Target, the flagellar protein FlbD from Brevibacillus (possibly a single domain of it): MIKLTRFNGSTFYLNITHIETVEGTPDSVITLFNDRKYIVKDSVESIAERVQAFYHNVPPATSVPKMPGDSNE

Starting design, an 86-residue minibinder: SAIRRRYMEVVEEYIGEMAEAMRRAKEDPDALQDVLVRIWDAMRRKVPGDPNFSRNAMAILRHHYESFEKYGRPGGVLAAVREFLQ

Predicted complex (target, then binder):
Amino acid sequence: MIKLTRFNGSTFYLNITHIETVEGTPDSVITLFNDRKYIVKDSVESIAERVQAFYHNVPPATSVPKMPGDSNE
Amino acid sequence: SAIRRRYMEVVEEYIGEMAEAMRRAKEDPDALQDVLVRIWDAMRRKVPGDPNFSRNAMAILRHHYESFEKYGRPGGVLAAVREFLQ
Repeated sequence: MIKLTRFNGSTFYLNITHIETVEGTPDSVITLFNDRKYIVKDSVESIAERVQAFYHNVPPATSVPKMPGDSNE
Repeated sequence: SAIRRRYMEVVEEYIGEMAEAMRRAKEDPDALQDVLVRIWDAMRRKVPGDPNFSRNAMAILRHHYESFEKYGRPGGVLAAVREFLQ
């Protein structure tokens, strides 16, 4: 989970594994796999660093997807 | 510019909803979030082909939010016009 800040300063936690894309500058729009979006004050690079750090601590997989089954969508 | 004018036209359609969401944001931050996302999606649909969409659309959203925060009311037409004239 990562802590993110809405434009109004309120905060929330988001499961990194649900994030499909992050875009924007200097703020970010986060799009989840269920197509829900969040607009946050956190920068794309800040979010990307936290996402990368999260997956860096996961043991390396020798094969493709980490999803249940073999779906890569 | 013509691209900035198109963005402004989209935001103007939602200014009333944004004003309501800003007033309720302390009690319901999801209301603000939902309106901002709807405006973002509308700008994407109505201003296609802008290679700098993410930057320009975000600047527009942030400008209107900041005007509400500073003045306690909808981003004024004058404030929005000043930003677009730059």

The site on FlbD was made of strands and their adjoining loops. Binder helix 2 lay against the target's strand residues, meeting nonpolar V29 and I39 as well as charged R6, E23, R36 and K37. Helix 3 reached the target loop around T25 and D27 and the loop carrying F7 and N8, and helix 1 also touched target N8. All structures and binding outcomes here are predictions, with no experimental measurements behind them. Each step made one or more substitutions in the template, meaning the best binder design up to that point, and was judged against it.

Step 1 was V37->D, in helix 2. When it was modeled, the complex was greatly destabilized. The valine had rested against target K37 and I39, whereas the aspartate variant could not be placed reliably on the target. Although a lysine was nearby, the cost of burying a carboxylate against I39 probably outweighed any attraction.

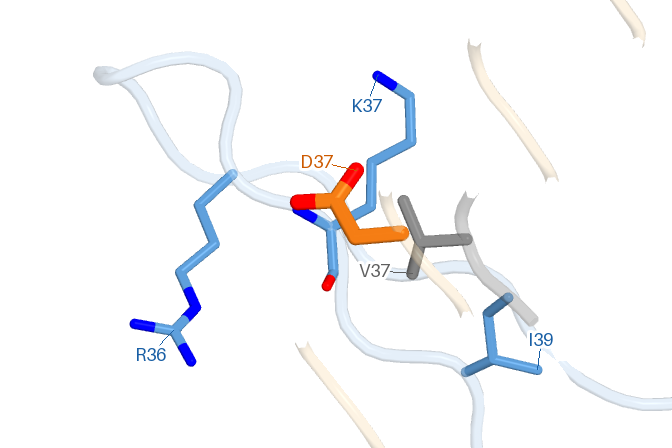
Binder V37->D beside target R36, K37 and I39, with the old side chain in gray, the new one in orange and target residues in blue. These views use one predicted model apiece and draw its polar contacts as dashes; the text goes by what most predictions agree on, which may be fewer bonds.

Step 2 made W40->V, also in helix 2, and the variant was predicted to be a far worse binder than the template. The tryptophan had covered target E23 and V29, and with valine no dependable binding arrangement emerged. A small branched side chain presumably could not span the surface that the indole ring had covered.

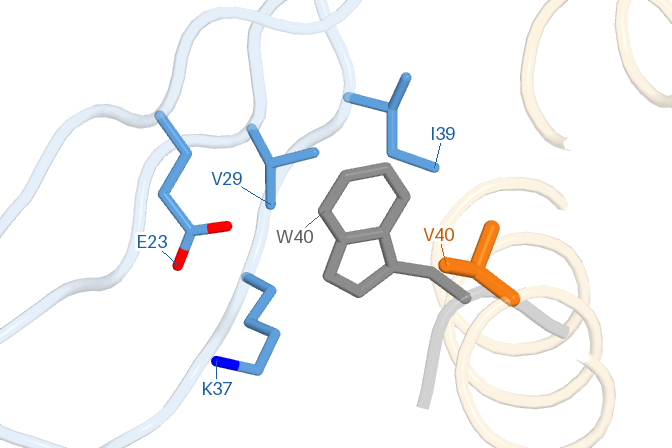
Binder W40->V with target E23, V29, K37 and I39.

Step 3 combined Q33->N in helix 2 with S54->D in helix 3, and this binder was predicted to outbind the template. The glutamine had hydrogen-bonded to the backbone of target I39. The shorter asparagine bonded to the backbone of both K37 and I39 while staying against Y38. Binder position 54 exchanged a hydrogen bond to target E23 for contact with G24, leaving a negative charge close to E23. The added backbone bonding seemed the likelier source of the gain, but neither substitution was tested alone. Both entered the template.

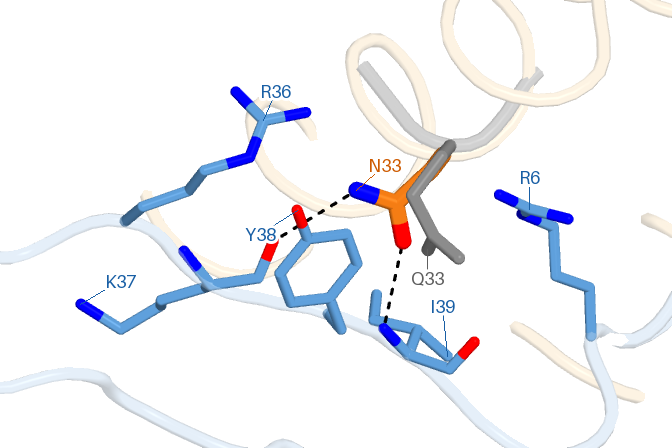
Binder Q33->N with target R6, R36, K37, Y38 and I39.

Step 4 paired W40->I with Y65->I, and the modeled complex was strongly destabilized. Binder W40 had lain on target E23 and V29, and Y65, in helix 3, on target F7 and N8. With both rings gone, the binder had no convincing placement. Lost aromatic surface was a plausible cause, though the share of each position was unknown.

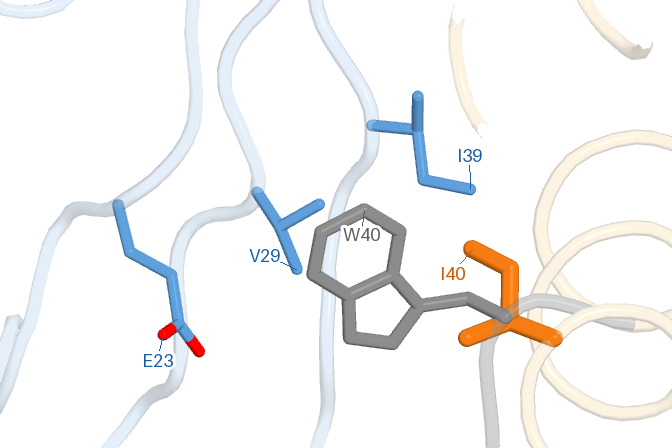
Binder W40->I near target E23, V29 and I39.

Step 5, D30->K in helix 2, gave a worse predicted binder than the template. The aspartate had formed a salt bridge with target R6, which the lysine only grazed. Binder Y65 regained a hydrogen bond to the backbone of target N8, but this did not compensate. A positive charge was probably unwelcome so near the target's R6 and R36.

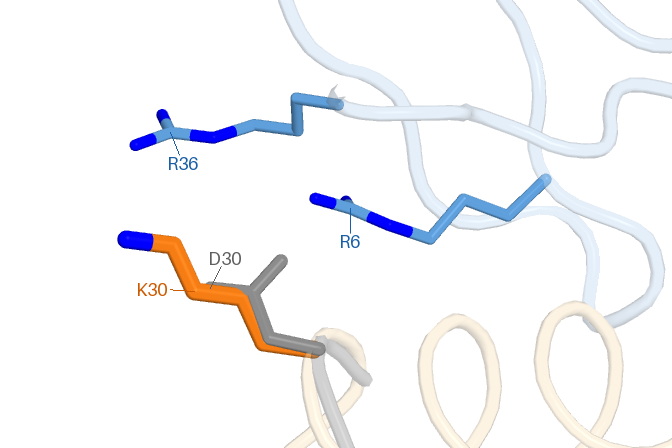
Binder D30->K with target R6 and R36.

Step 6 introduced R62->Y in helix 3, and the binder was computed to underperform the template by a wide margin. The arginine had touched target F7 and formed a salt bridge with D27, despite lying near positive K41. Tyrosine kept only the F7 contact. Neighboring contacts shifted too, with binder R55 leaving target T25 and M58 replacing L36 against target I39. The charge pair with D27 may have helped hold helix 3 in position.

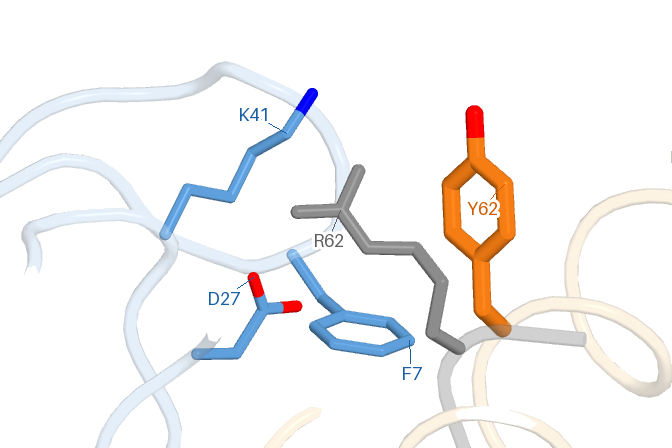
Binder R62->Y among target F7, D27 and K41.

Step 7 made D30->Y and V37->L together. When they were modeled, the complex became much less stable. In the template, D30 had paired with target R6 and V37 had fitted against target K37 and I39, but the variant gave no trustworthy structure for comparison. Larger side chains may have crowded helix 2 against the strands, and either substitution could have been responsible.

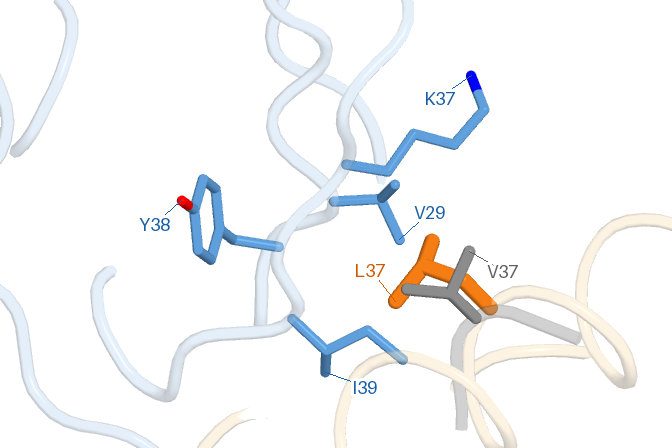
Binder V37->L with target V29, K37, Y38 and I39.

In step 8, the N33->E variant was predicted to bind less well than the template. Glutamate gained a salt bridge with target R6 and kept the Y38 contact and the hydrogen bond to the I39 backbone. However, the bond to the target's K37 backbone disappeared, as did the backbone hydrogen bond from binder A25 to target N8. An amide can both donate and accept hydrogen bonds, which likely suited this strand better than a carboxylate that only accepts them.

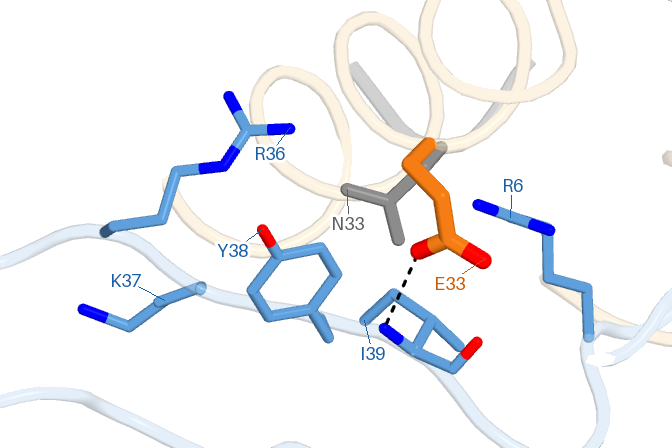
Binder N33->E alongside target R6, K37, Y38 and I39.

Step 9 tried W40->V again, now in the presence of N33 and D54, and the binder fell short of the template in the prediction. This time the complex could be examined. Valine lost the ring's contacts with target E23 and V29 and scarcely reached I39. Binder R44 also lost its salt bridge to target E23, while D30 gained one to target R36. The pattern suggested that the tryptophan both covered the target surface and supported nearby contacts.

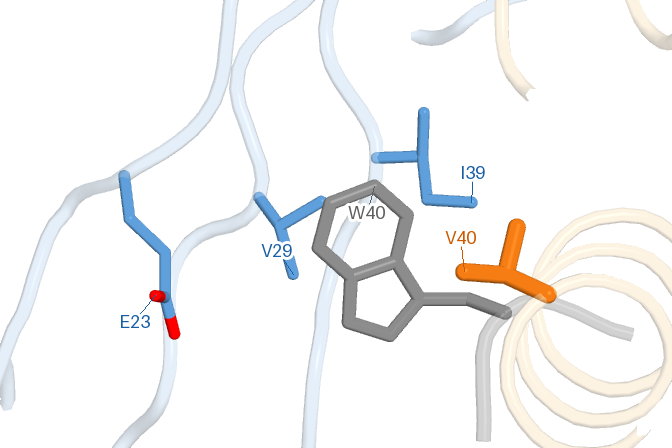
Binder W40->V with target E23, V29 and I39.

Step 10 was M58->H, in helix 3, which severely destabilized the modeled complex. Methionine had lain along target T25, D27 and S28, and with histidine the binder found no well-defined position. A rigid, polar ring may have been unable to follow this loop as the flexible methionine had.

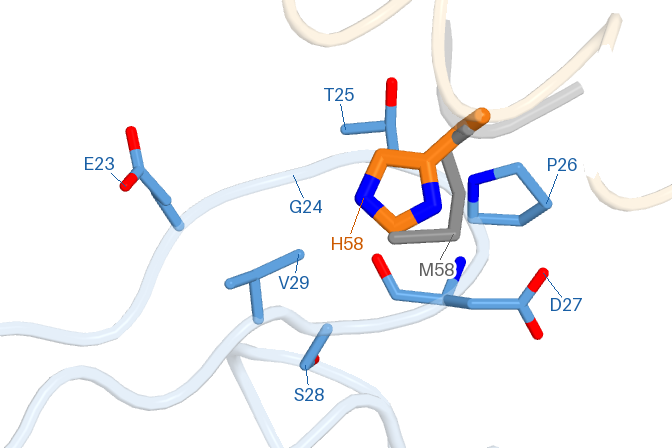
Binder M58->H beside the target stretch from E23 to V29.

Step 11 placed L36->K in helix 2, and the variant was a much poorer predicted binder than the template. Leucine had sat against target F7 and I39, both hydrophobic. The lysine variant yielded no reliable complex, probably because its charge would have had to shed water in this nonpolar patch with no acidic partner.

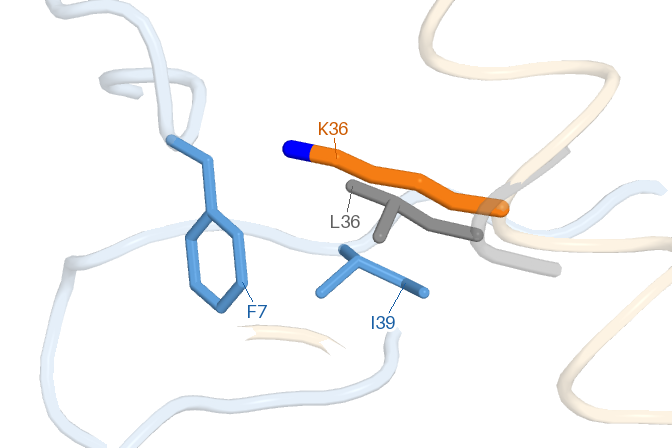
Binder L36->K with target F7 and I39.

Step 12 combined A25->L in helix 1 with H64->L in helix 3, and the binder was computed to outbind the template. Alanine had met target N8 through a backbone hydrogen bond. Leucine packed against N8 instead, while binder L32 lost its contact with that residue. Position 64 had no persistent contact with the target before or after, so any effect there was presumably indirect. The gain could not be assigned to either substitution, and both were carried forward.

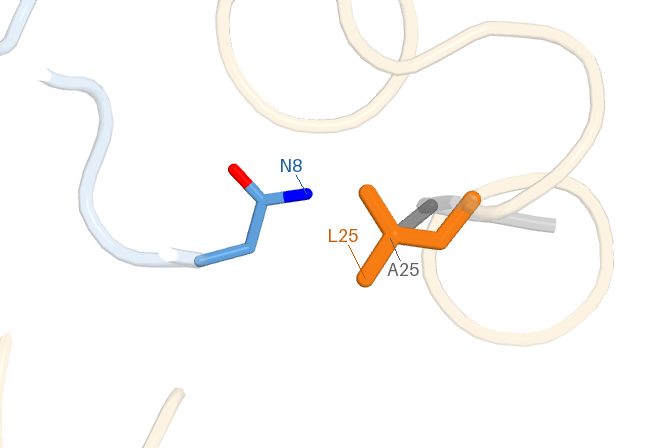
Binder A25->L next to target N8.

Step 13 brought together P29->K in helix 2 and R62->M. When they were modeled, the complex was destabilized. Lysine touched target R6 as proline had, but brought a positive charge toward it. Methionine stayed against target F7 and gave up the D27 salt bridge, and binder W40 and R55 lost contact with target E23 and T25, respectively. The resemblance to R62->Y supported a role for the salt bridge, although the lysine may also have contributed.

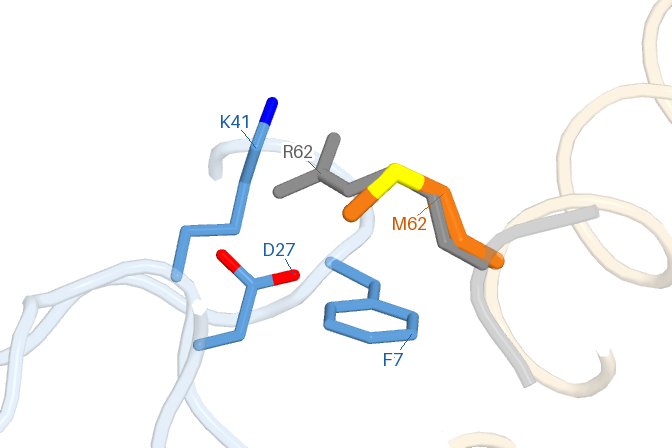
Binder R62->M with target F7, D27 and K41.

In step 14, the variant with R55->K and M58->F, both in helix 3, was predicted to be a weaker binder than the template. Lysine retained little of the arginine's contact with target T25. Phenylalanine also left T25, keeping target D27 and S28 and adding G24 and V29. New contacts elsewhere, including binder L61 against target F7, did not make up the difference. A looser hold on T25 was one possible explanation, and it involved both substitutions.

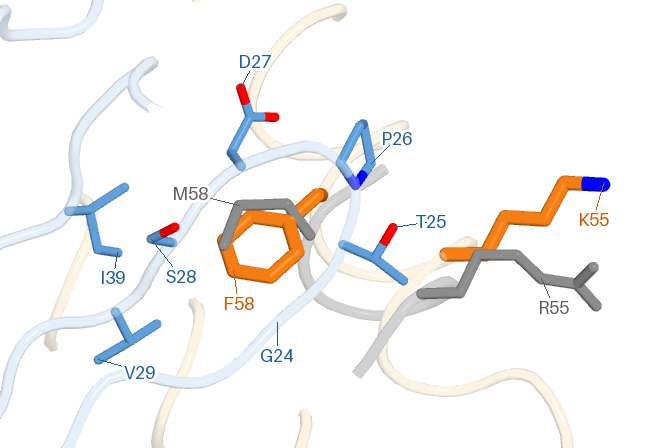
Binder R55->K and M58->F with target G24 through V29, and I39.

Step 15 made L25->V, and the binder roughly matched the template in predicted binding. Valine rested against target N8 just as leucine had, with no other contacts changing. Either aliphatic side chain appeared sufficient for this contact. The template kept leucine.

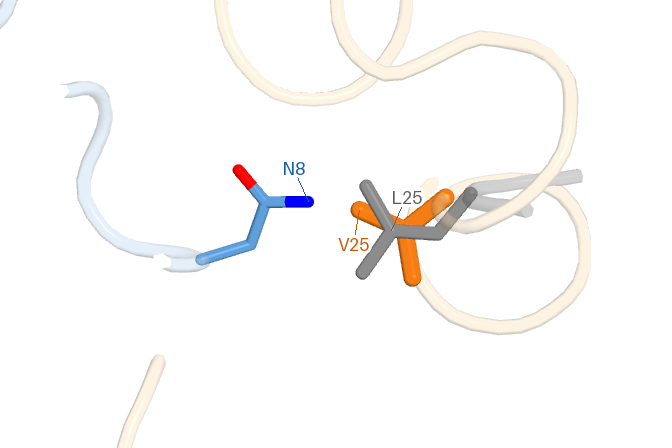
Binder L25->V next to target N8.

Step 16 paired L25->R with M58->S, and the modeled complex was heavily destabilized. Arginine kept the contact with target N8 and added a backbone hydrogen bond to it. Serine, however, only brushed target G24, T25 and D27, where methionine had packed along the loop, and binder R62 came away from target F7. The contacts pointed toward lost bulk at position 58, though the pairing left this unproven.

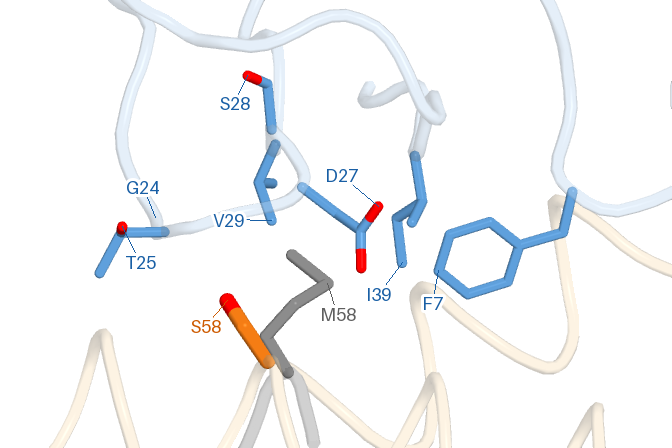
Binder M58->S with target F7, G24, T25, D27, S28, V29 and I39.

Step 17 joined N33->F with L61->M in helix 3, giving a variant expected to bind worse than the template. Phenylalanine could not make the asparagine's hydrogen bonds to the backbone of target K37 and I39, and it lay against R6, F7 and N8 instead. Methionine reached target I39, which leucine had hardly touched, but binder L25, P29 and L36 lost their respective contacts with target N8, R6 and I39. The missing backbone bonds offered a likely, though not isolated, cause.

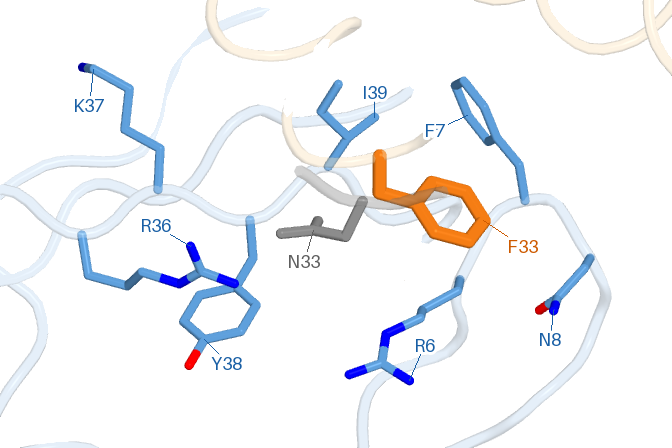
Binder N33->F with target R6 through N8 and R36 through I39.

Step 18 made P29->R and L36->M, and the binder was predicted to underperform the template. Where proline had packed against target R6, arginine set like charges close together. Methionine preserved the leucine's contacts with target F7 and I39. Repulsion at R6 was the more apparent explanation and agreed with the earlier lysines at binder positions 29 and 30, but a cost from methionine could not be excluded.

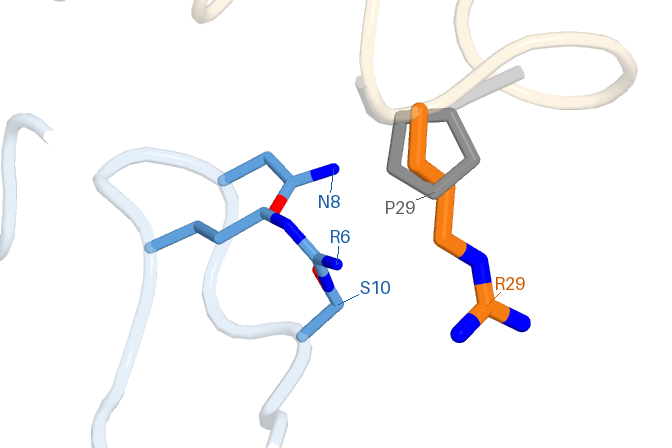
Binder P29->R near target R6, N8 and S10.

Step 19 was A31->P, in helix 2. When it was modeled, the complex was stabilized. Neither residue made lasting contact with the target, and the only change at the interface was the loss of the salt bridge between binder D30 and target R6, so the contacts did not explain the gain. Proline is often accommodated in the first turn of a helix, and it may have stiffened the start of helix 2. The substitution was kept.

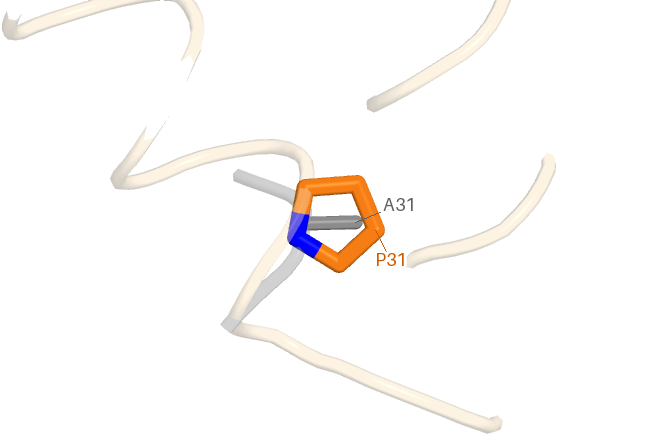
Binder A31->P, with no target residue close enough to be drawn.

The best design overall came from step 19 and carried A25->L, A31->P, Q33->N, S54->D and H64->L. It was predicted to bind far better than the starting design, and its interface was modeled with confidence.

Final design: SAIRRRYMEVVEEYIGEMAEAMRRLKEDPDPLNDVLVRIWDAMRRKVPGDPNFDRNAMAILRHLYESFEKYGRPGGVLAAVREFLQ

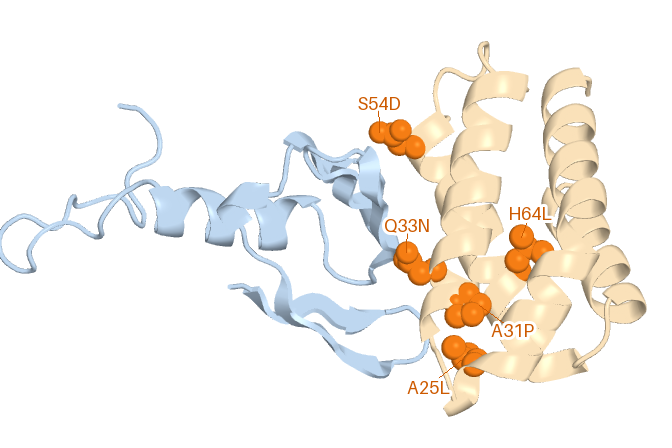
The whole final complex, with the target in pale blue, the binder in pale orange and the side chains that differ from the start as orange spheres.

Taken together, the predictions favored a binder that laid a nonpolar face of helix 2 over target F7, V29 and I39. That face had leucine at binder position 36, compact valine at 37 and the broad ring of tryptophan at 40. Beside it, position 33 did best with asparagine, whose short amide hydrogen-bonded to the backbone of target K37 and I39. On helix 3, the preferred residues were a flexible methionine at 58, following target T25, D27 and S28, and an arginine at 62, pairing with target D27.

Around this center, the favored design kept salt bridges from binder D34 to target R36 and from binder R44 to target E23, although neither position was varied. It also kept R55 against target T25 and Y65 against target F7 and N8, each changed only alongside another substitution. Leucine and valine served about equally at binder position 25. Proline at 31 improved predicted binding without steady contact with the target, while the separate contributions of D54 and L64 remained unknown.

The predictions argued against a charge within the nonpolar face, such as lysine at 36 or aspartate at 37, and against shrinking W40, giving up the backbone hydrogen bonds at 33 or removing the arginine at 62. Variants with a ring or a very small side chain at 58 also fared poorly, as did those with a positive residue at 29 or 30. Near target R6, avoiding like charge seemed to matter more than forming a salt bridge, since the best predicted binder had none there.